Mutating a nanobody against an antibiotic biosynthesis monooxygenase

The target is an antibiotic biosynthesis monooxygenase from a Nitrospinota bacterium.

Target sequence, possibly one domain of the protein: MYIVMNRFQVAEGREGEFEEIWRTRDSYLKEVDGFREFNLLRGEGGDFISHTIWESKSAFEGWVGSDAFHKAHSRASETPPDIFAGPAKVSMYDVLMTQTK

Starting nanobody, numbered sequentially along the chain: EVQLQASGGGLVQPGGSLRLSCAASGIDLDDYLNSWYRQAPGKQREVVATITLNGRPYYQDSVEGRFTISRDMAKNTVYLQMNSLKPEDTAVYFCNALNYSTIPVPYWGQGTQVTVSS

The two are predicted to dock like this:
Amino acid sequence: MYIVMNRFQVAEGREGEFEEIWRTRDSYLKEVDGFREFNLLRGEGGDFISHTIWESKSAFEGWVGSDAFHKAHSRASETPPDIFAGPAKVSMYDVLMTQTK
Amino acid sequence: EVQLQASGGGLVQPGGSLRLSCAASGIDLDDYLNSWYRQAPGKQREVVATITLNGRPYYQDSVEGRFTISRDMAKNTVYLQMNSLKPEDTAVYFCNALNYSTIPVPYWGQGTQVTVSS
Repeated sequence: MYIVMNRFQVAEGREGEFEEIWRTRDSYLKEVDGFREFNLLRGEGGDFISHTIWESKSAFEGWVGSDAFHKAHSRASETPPDIFAGPAKVSMYDVLMTQTK
Repeated sequence: EVQLQASGGGLVQPGGSLRLSCAASGIDLDDYLNSWYRQAPGKQREVVATITLNGRPYYQDSVEGRFTISRDMAKNTVYLQMNSLKPEDTAVYFCNALNYSTIPVPYWGQGTQVTVSS
């Protein structure tokens, strides 16, 4: 399994607005081959992470290269840019071990 | 502040070539997926080419074999080499930097006009 995270820095006082964007949008990820799970994580001080789990690195890369991904990302005005205090950072990991209850 | 500056557009004859540049400040482009988009009059903006973090390129079918996307990480710049240009390539071209989010949070550059006519 492969995990991709985007870490966001949300401006002070804009956290609720950021959360509402995710709550109200259709991600279309449920239709993507090899997608497993999405979590939106809230930390302290405007720290947020969009956390995705993929069956493989190839599944994630297949999505990034797809027309569906690029059509979704072609819309410049959907998220107000002043909601962010700084640039997002991406991080990606192979899952070495999983334990469940 | 994040800024993307697209340049290199112009008027060119059919069959000609242009090289577009997109220089970034305020972000490190190698933390992002970088794309070129174009918008012709009366049409929706469409993706033309994308380069991933690993340097893997993707192209719209109509430009594959004619256009090449590349990056110079030392200059924090992404390029689009456009060869064998056709009148249907006439558009305003835009660069962006995308996160790998399920909801797009793009940084967009200003557009540069490309006109292909005899």

Nothing here is measured in the laboratory; structures and binding effects alike are computational predictions.

The first mutant is Thr102Gly/Pro104Gln, in the nanobody's third binding loop, CDR3. Thr102 rests against target Ser27, Leu29 and Phe38, and Pro104 against target His73. Computed binding goes up, and this mutant becomes the parent sequence. The Gly102 backbone hydrogen-bonds to target His73, while Gln104 meets target Phe84. A more flexible loop may settle better, although neither mutation can be credited alone.

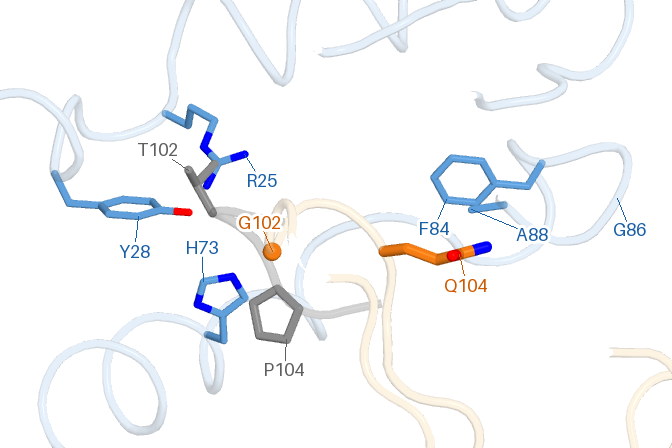
Thr102Gly/Pro104Gln near target His73 and Phe84, with old side chains in gray overlaid on the new pose, new ones in orange and target residues in blue. Each close-up shows one of several predicted models, with close polar atoms joined by dashes; the text counts only contacts that most of the models share.

Gly102Met adds a side chain to the glycine whose backbone bonds to target His73. Predicted affinity is about the same, so the parent sequence is kept. Met102 lies against target Phe69, Ala72 and His73, and this added packing may simply offset the loss of the hydrogen bond.

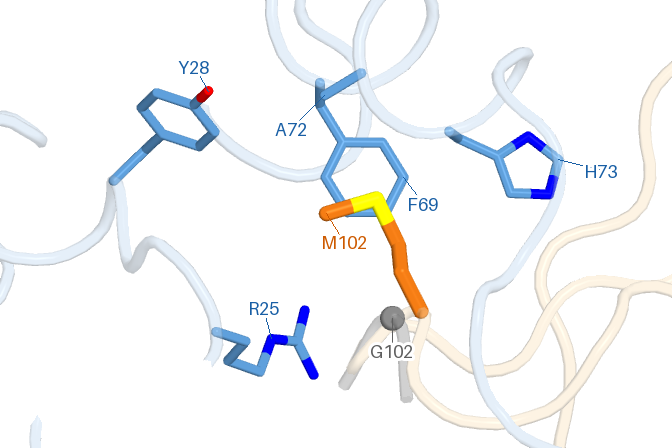
Gly102Met with target Phe69, Ala72 and His73.

Leu33Met/Ile103Val alters two hydrophobic residues. Leu33, in CDR1, touches target Val64 and Phe69; Ile103, in CDR3, sits among target Phe8, Ile21, Trp22 and Arg25, its backbone bonded to Thr79. Predicted affinity decreases. Met33 loses target Val64 and the shorter Val103 loses target Phe8, so poorer packing at either site could be responsible.

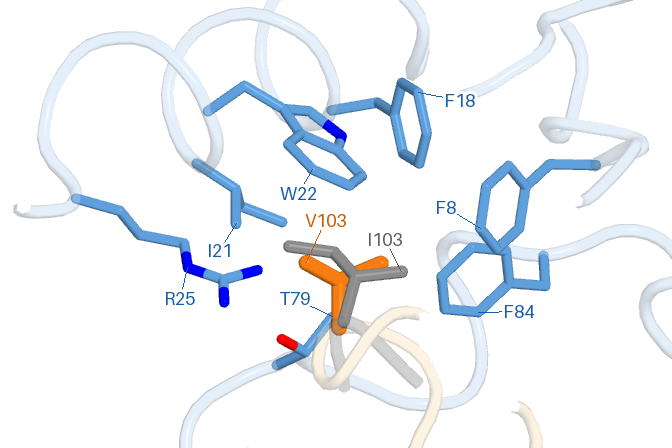
Ile103Val among target Phe8, Ile21, Trp22 and Arg25.

Ser101Gln/Ile103Asp replaces the same isoleucine along with Ser101, which touches target Trp22 and bonds through its backbone to Arg25. Computed binding goes down sharply. The complex cannot be modelled reliably, leaving the new contacts unknown. Burying a charged aspartate among hydrophobic groups is probably costly, and glutamine may be too large for the serine's place.

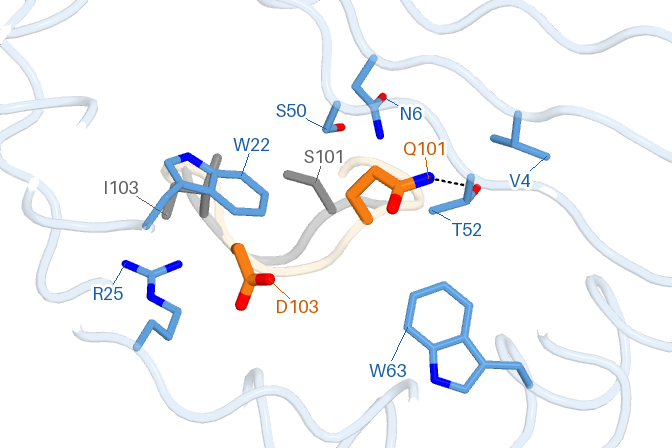
Ser101Gln/Ile103Asp with target Asn6, Trp22 and Arg25.

Leu33Trp/Ile103Val returns to the leucine on target Val64 and Phe69 and the isoleucine beside target Trp22. The pair is predicted to diminish binding greatly, and no dependable placement emerges. It differs from Leu33Met/Ile103Val only at position 33, suggesting that the bulky tryptophan fits less well than methionine.

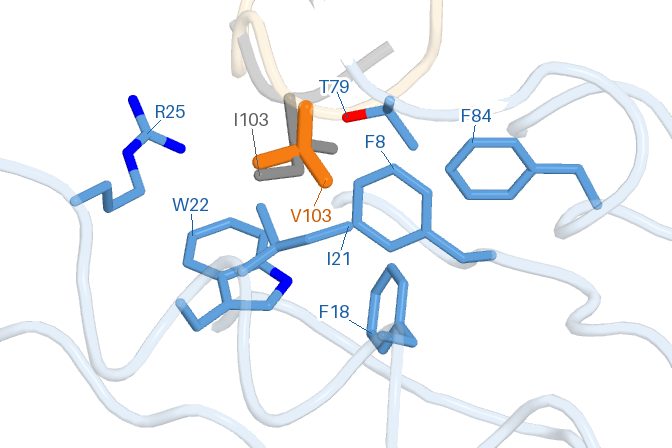
The Ile103Val mutation of this pair, with target Phe8, Ile21 and Trp22.

In CDR2, Tyr58Val removes an aromatic ring from a residue lying against target Gly65. Computed binding hardly moves, and the parent sequence keeps its tyrosine. Valine still reaches Gly65, so this contact does not seem to require a ring.

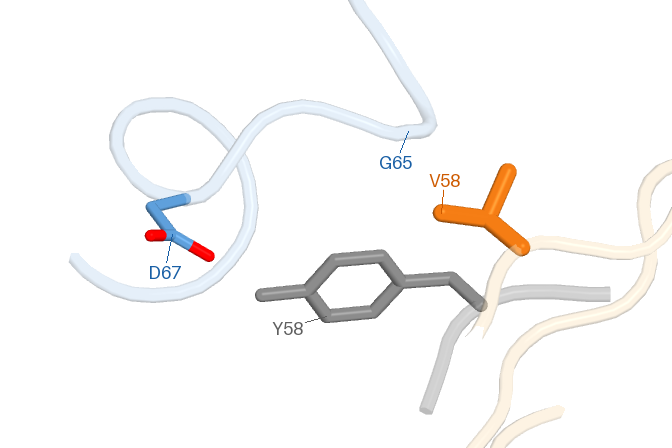
Tyr58Val beside target Gly65 and Asp67.

Asp31Gly changes a CDR1 residue that forms a salt bridge with target Lys89 and a hydrogen bond to the Val90 backbone. Predicted affinity decreases. Gly31 only grazes target Val90 and Met92. The lost polar interactions apparently outweigh new hydrogen bonds from nanobody Gln104 to the target backbone.

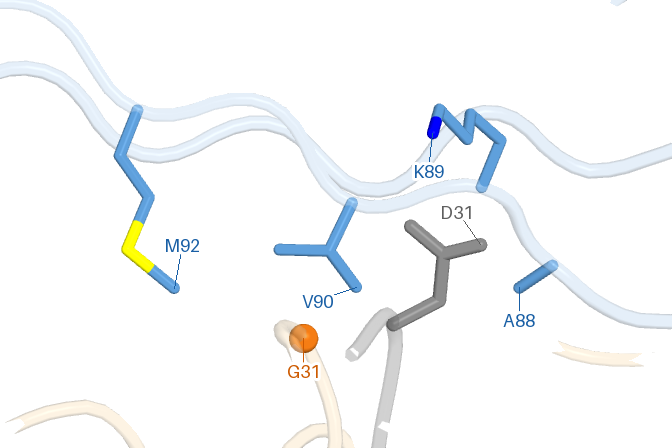
Asp31Gly with target Lys89, Val90 and Met92.

Ser101Gln/Pro106Ala changes the serine next to target Trp22 and Arg25, plus a CDR3 proline that has no lasting contact. There is a large decrease in predicted affinity. Gln101 still touches Trp22 but loses the backbone bond to Arg25, and Ala106 gains no partner. Crowding at 101 or a less rigid backbone at 106 could disturb the loop.

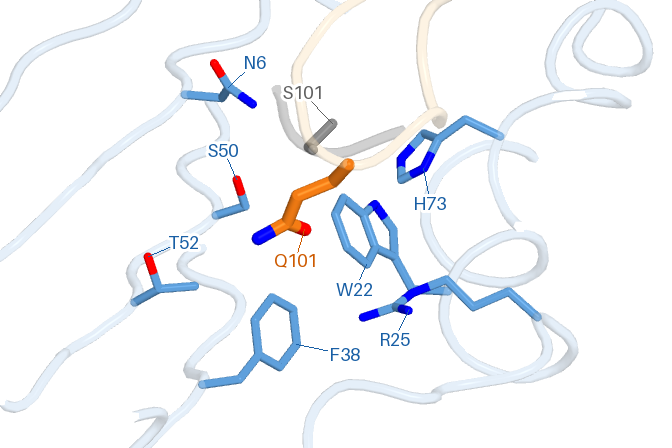
Ser101Gln near target Asn6, Trp22 and Arg25.

Leu53Arg replaces a CDR2 leucine that rests on target Met92. The mutation is predicted to boost binding greatly and is carried into the parent sequence. Arg53 keeps the Met92 contact, lies against target Val90 and hydrogen-bonds to its backbone. Arginine probably suits this strand because its aliphatic stem preserves packing while its polar groups can bond to a backbone carbonyl.

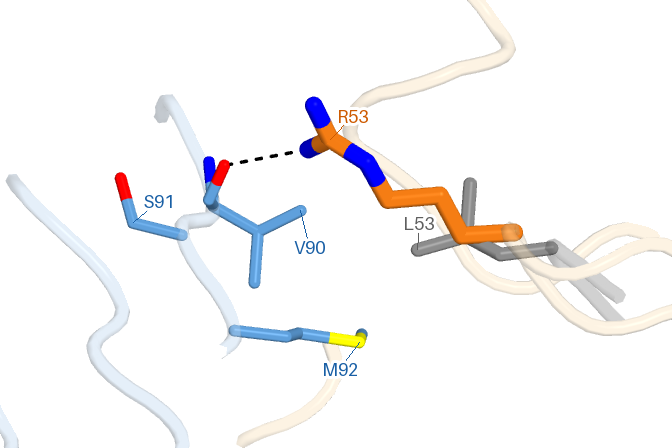
Leu53Arg alongside target Val90, Ser91 and Met92.

Asn99Arg/Ile103Ser changes two CDR3 residues that touch target Phe8. In the new parent sequence, Ile103 also contacts target Phe18, Ile21, Trp22, Arg25 and Thr79. Computed binding goes down steeply. Arg99 reaches target Phe8, Phe84 and Ala88, but Ser103 retains only Trp22. An underfilled hydrophobic site is a likely cause, though the arginine may contribute.

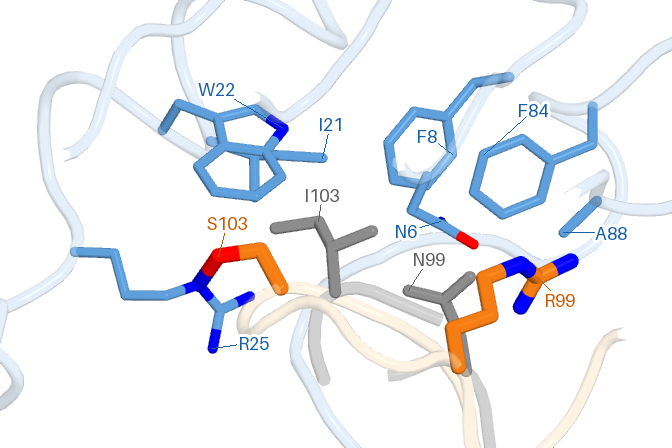
Asn99Arg/Ile103Ser with target Phe8, Trp22, Phe84 and Ala88.

Asn99Asp/Pro106Ser alters the asparagine on target Phe8 and the proline, which now just brushes target His73. Predicted affinity decreases greatly. Asp99 makes only faint contact with target His73 and Ala88, and Ser106 has no steady partner. Either the added charge or a loosened loop could account for the result.

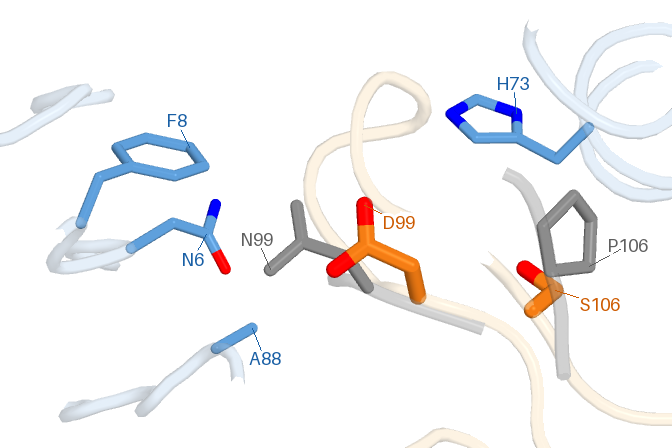
Asn99Asp/Pro106Ser near target Phe8, His73 and Ala88.

Asn99Asp alone changes the residue on target Phe8 while leaving the proline in place. Computed binding is essentially unchanged, and the mutation is not kept. Asp99 merely skims target Asn6, Phe8, Phe69 and His73, so close packing here seems dispensable. The comparison implicates Pro106Ser in the preceding loss, at least alongside Asp99, perhaps because proline holds the loop in shape.

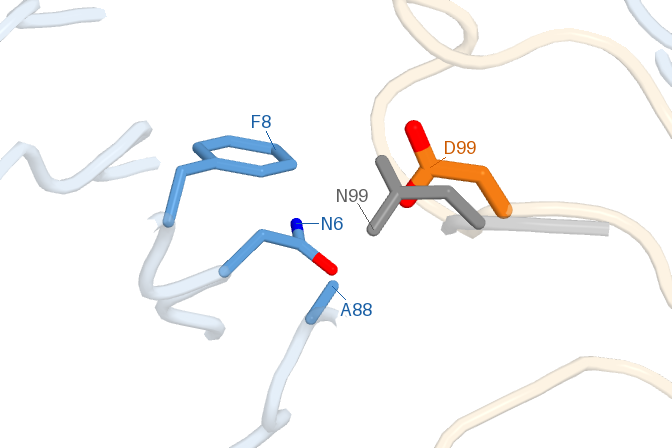
Asn99Asp with target Asn6, Phe8 and Ala88.

Gln104Thr shortens the CDR3 side chain that touches target Phe8 and Phe84. Predicted affinity stays roughly level, and glutamine remains in the parent sequence. Threonine meets both rings, which probably explains why it is tolerated.

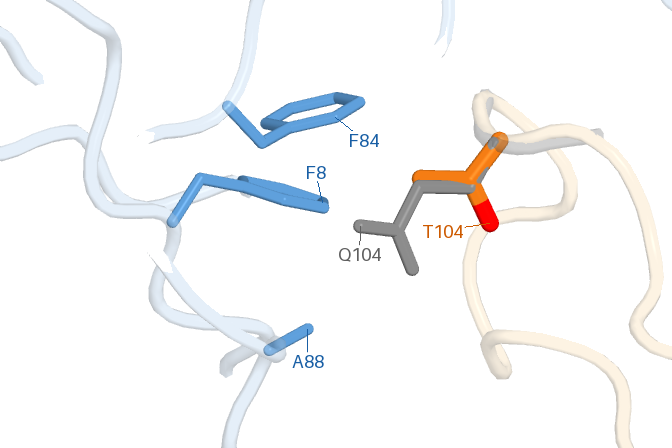
Gln104Thr beside target Phe8 and Phe84.

Arg56Leu/Gln104Ile makes two positions hydrophobic: Arg56, in CDR2, lies against target Glu61, and Gln104 against target Phe8 and Phe84. Computed binding goes down. Both new residues keep these contacts, and Ile104 adds target Trp22, but nanobody Asn54 and Tyr58 lose hydrogen bonds to target Tyr2 and Glu61, respectively. Removing a positive charge near the glutamate may unsettle CDR2, although the two mutations are not tested separately.

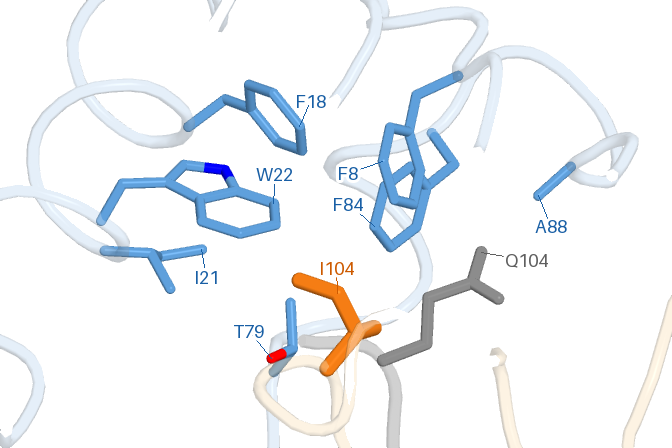
Gln104Ile among target Phe8, Trp22 and Phe84.

In Tyr32Arg/Gln104His, the CDR1 tyrosine that bonds to the backbone of target Ala88 changes together with the glutamine on target Phe8 and Phe84. The combination is predicted to diminish binding severely. Arg32 preserves the hydrogen bond, and His104 touches Phe84 alone. Such small contact changes do not readily explain so large a loss.

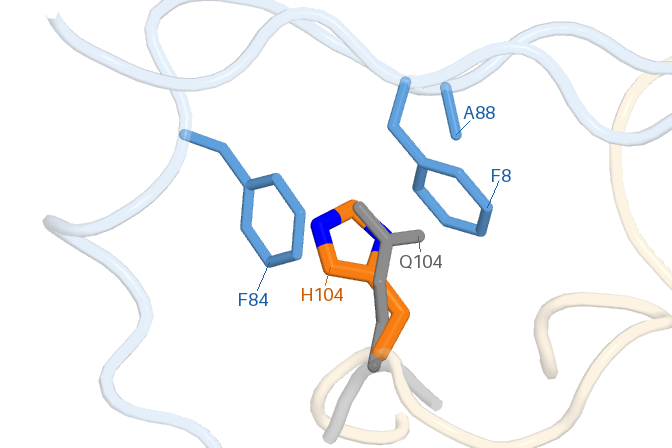
Gln104His with target Phe8, Phe84 and Ala88.

Tyr32Ala cuts the tyrosine bonded to target Ala88 back to a methyl group. Predicted affinity decreases sharply. Ala32 has no persistent contact, and nanobody Asn54 and Gln104 also lose partners. The tyrosine may therefore help position the wider interface as well as supply a hydrogen bond.

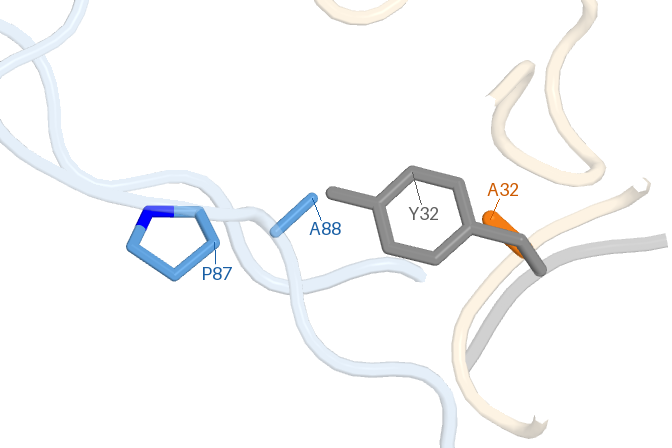
Tyr32Ala next to target Pro87 and Ala88.

Leu33Val/Pro106Ser shortens the leucine on target Val64 and Phe69 and replaces the proline near target His73. Computed binding goes down. Val33 keeps both partners and Ser106 has none, while nanobody Ser101 and Ile103 lose target Trp22 and Ile21, respectively. This fits a shaping role for proline, though the loss is milder than with Asn99Asp/Pro106Ser and valine's share is unknown.

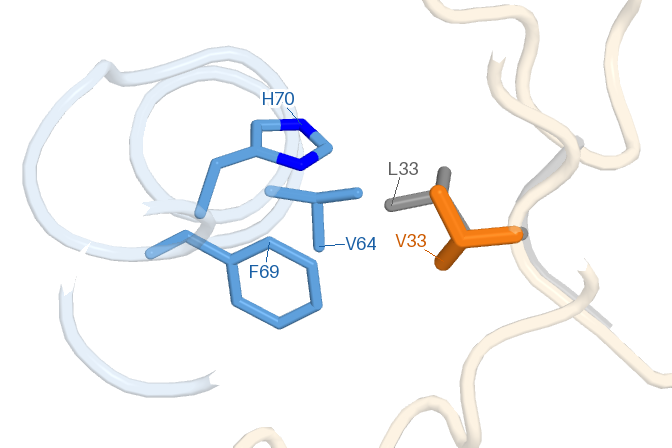
Leu33Val with target Val64, Phe69 and His70.

Ile103Pro/Gln104Ile changes the neighbors that together cover target Phe8, Phe18, Ile21, Trp22, Arg25 and Phe84. A large decrease in predicted affinity follows. Pro103 retains Phe18, Ile21 and Trp22, while Ile104 moves to target His73 and Ala76 and takes over backbone bonding to Thr79. Proline has no backbone NH to donate and may force a rearrangement that draws both residues away from Phe8.

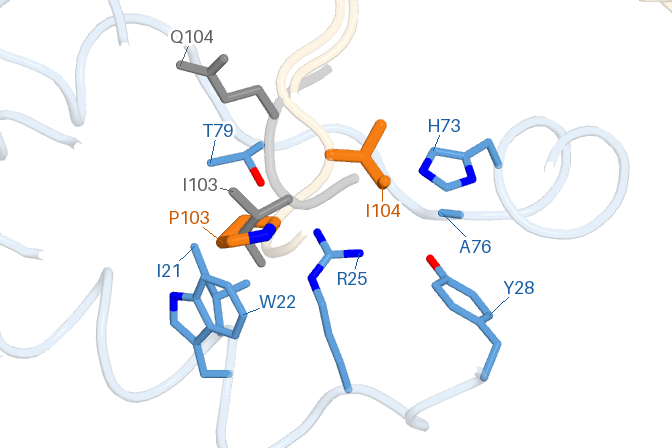
Ile103Pro/Gln104Ile near target Ile21, Trp22, His73, Ala76 and Thr79.

The best design overall is Leu53Arg/Thr102Gly/Pro104Gln. Its computed binding is far above that of the starting nanobody, and its interface is modelled with moderate confidence.

Final sequence: EVQLQASGGGLVQPGGSLRLSCAASGIDLDDYLNSWYRQAPGKQREVVATITRNGRPYYQDSVEGRFTISRDMAKNTVYLQMNSLKPEDTAVYFCNALNYSGIQVPYWGQGTQVTVSS

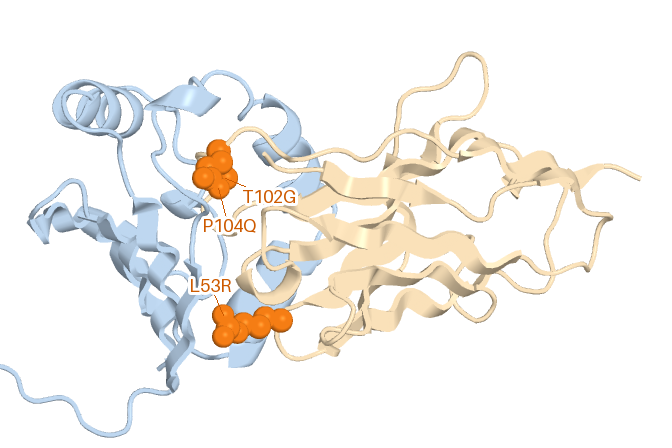
The whole final complex, with the target in pale blue, the nanobody in pale orange and the side chains that differ from the start as orange spheres.

Against this target, the predictions favor a binder that hydrogen-bonds along the target segment from Ala88 to Met92. Nanobody Tyr32 bonds to the backbone there, acidic Asp31 pairs with target Lys89, and Arg53 combines packing with a backbone bond. Single mutations support all three choices.

The predictions also favor well-fitted aliphatic side chains, with Leu33 on target Val64 and Phe69 and Ile103 in the hydrophobic site around target Phe8 and Trp22. A small Ser101 and a rigid Pro106 appear worth keeping too, although the evidence for these four positions comes from double mutants. There is more latitude at nanobody positions 58 (tyrosine or valine), 99 (asparagine or aspartate), 102 (glycine or methionine) and 104 (glutamine or threonine). The computed results argue against stripping the side chains from 31 or 32, adding bulk at 33 or 101, putting a small, charged or proline residue at 103, and replacing Pro106 merely because it makes little contact.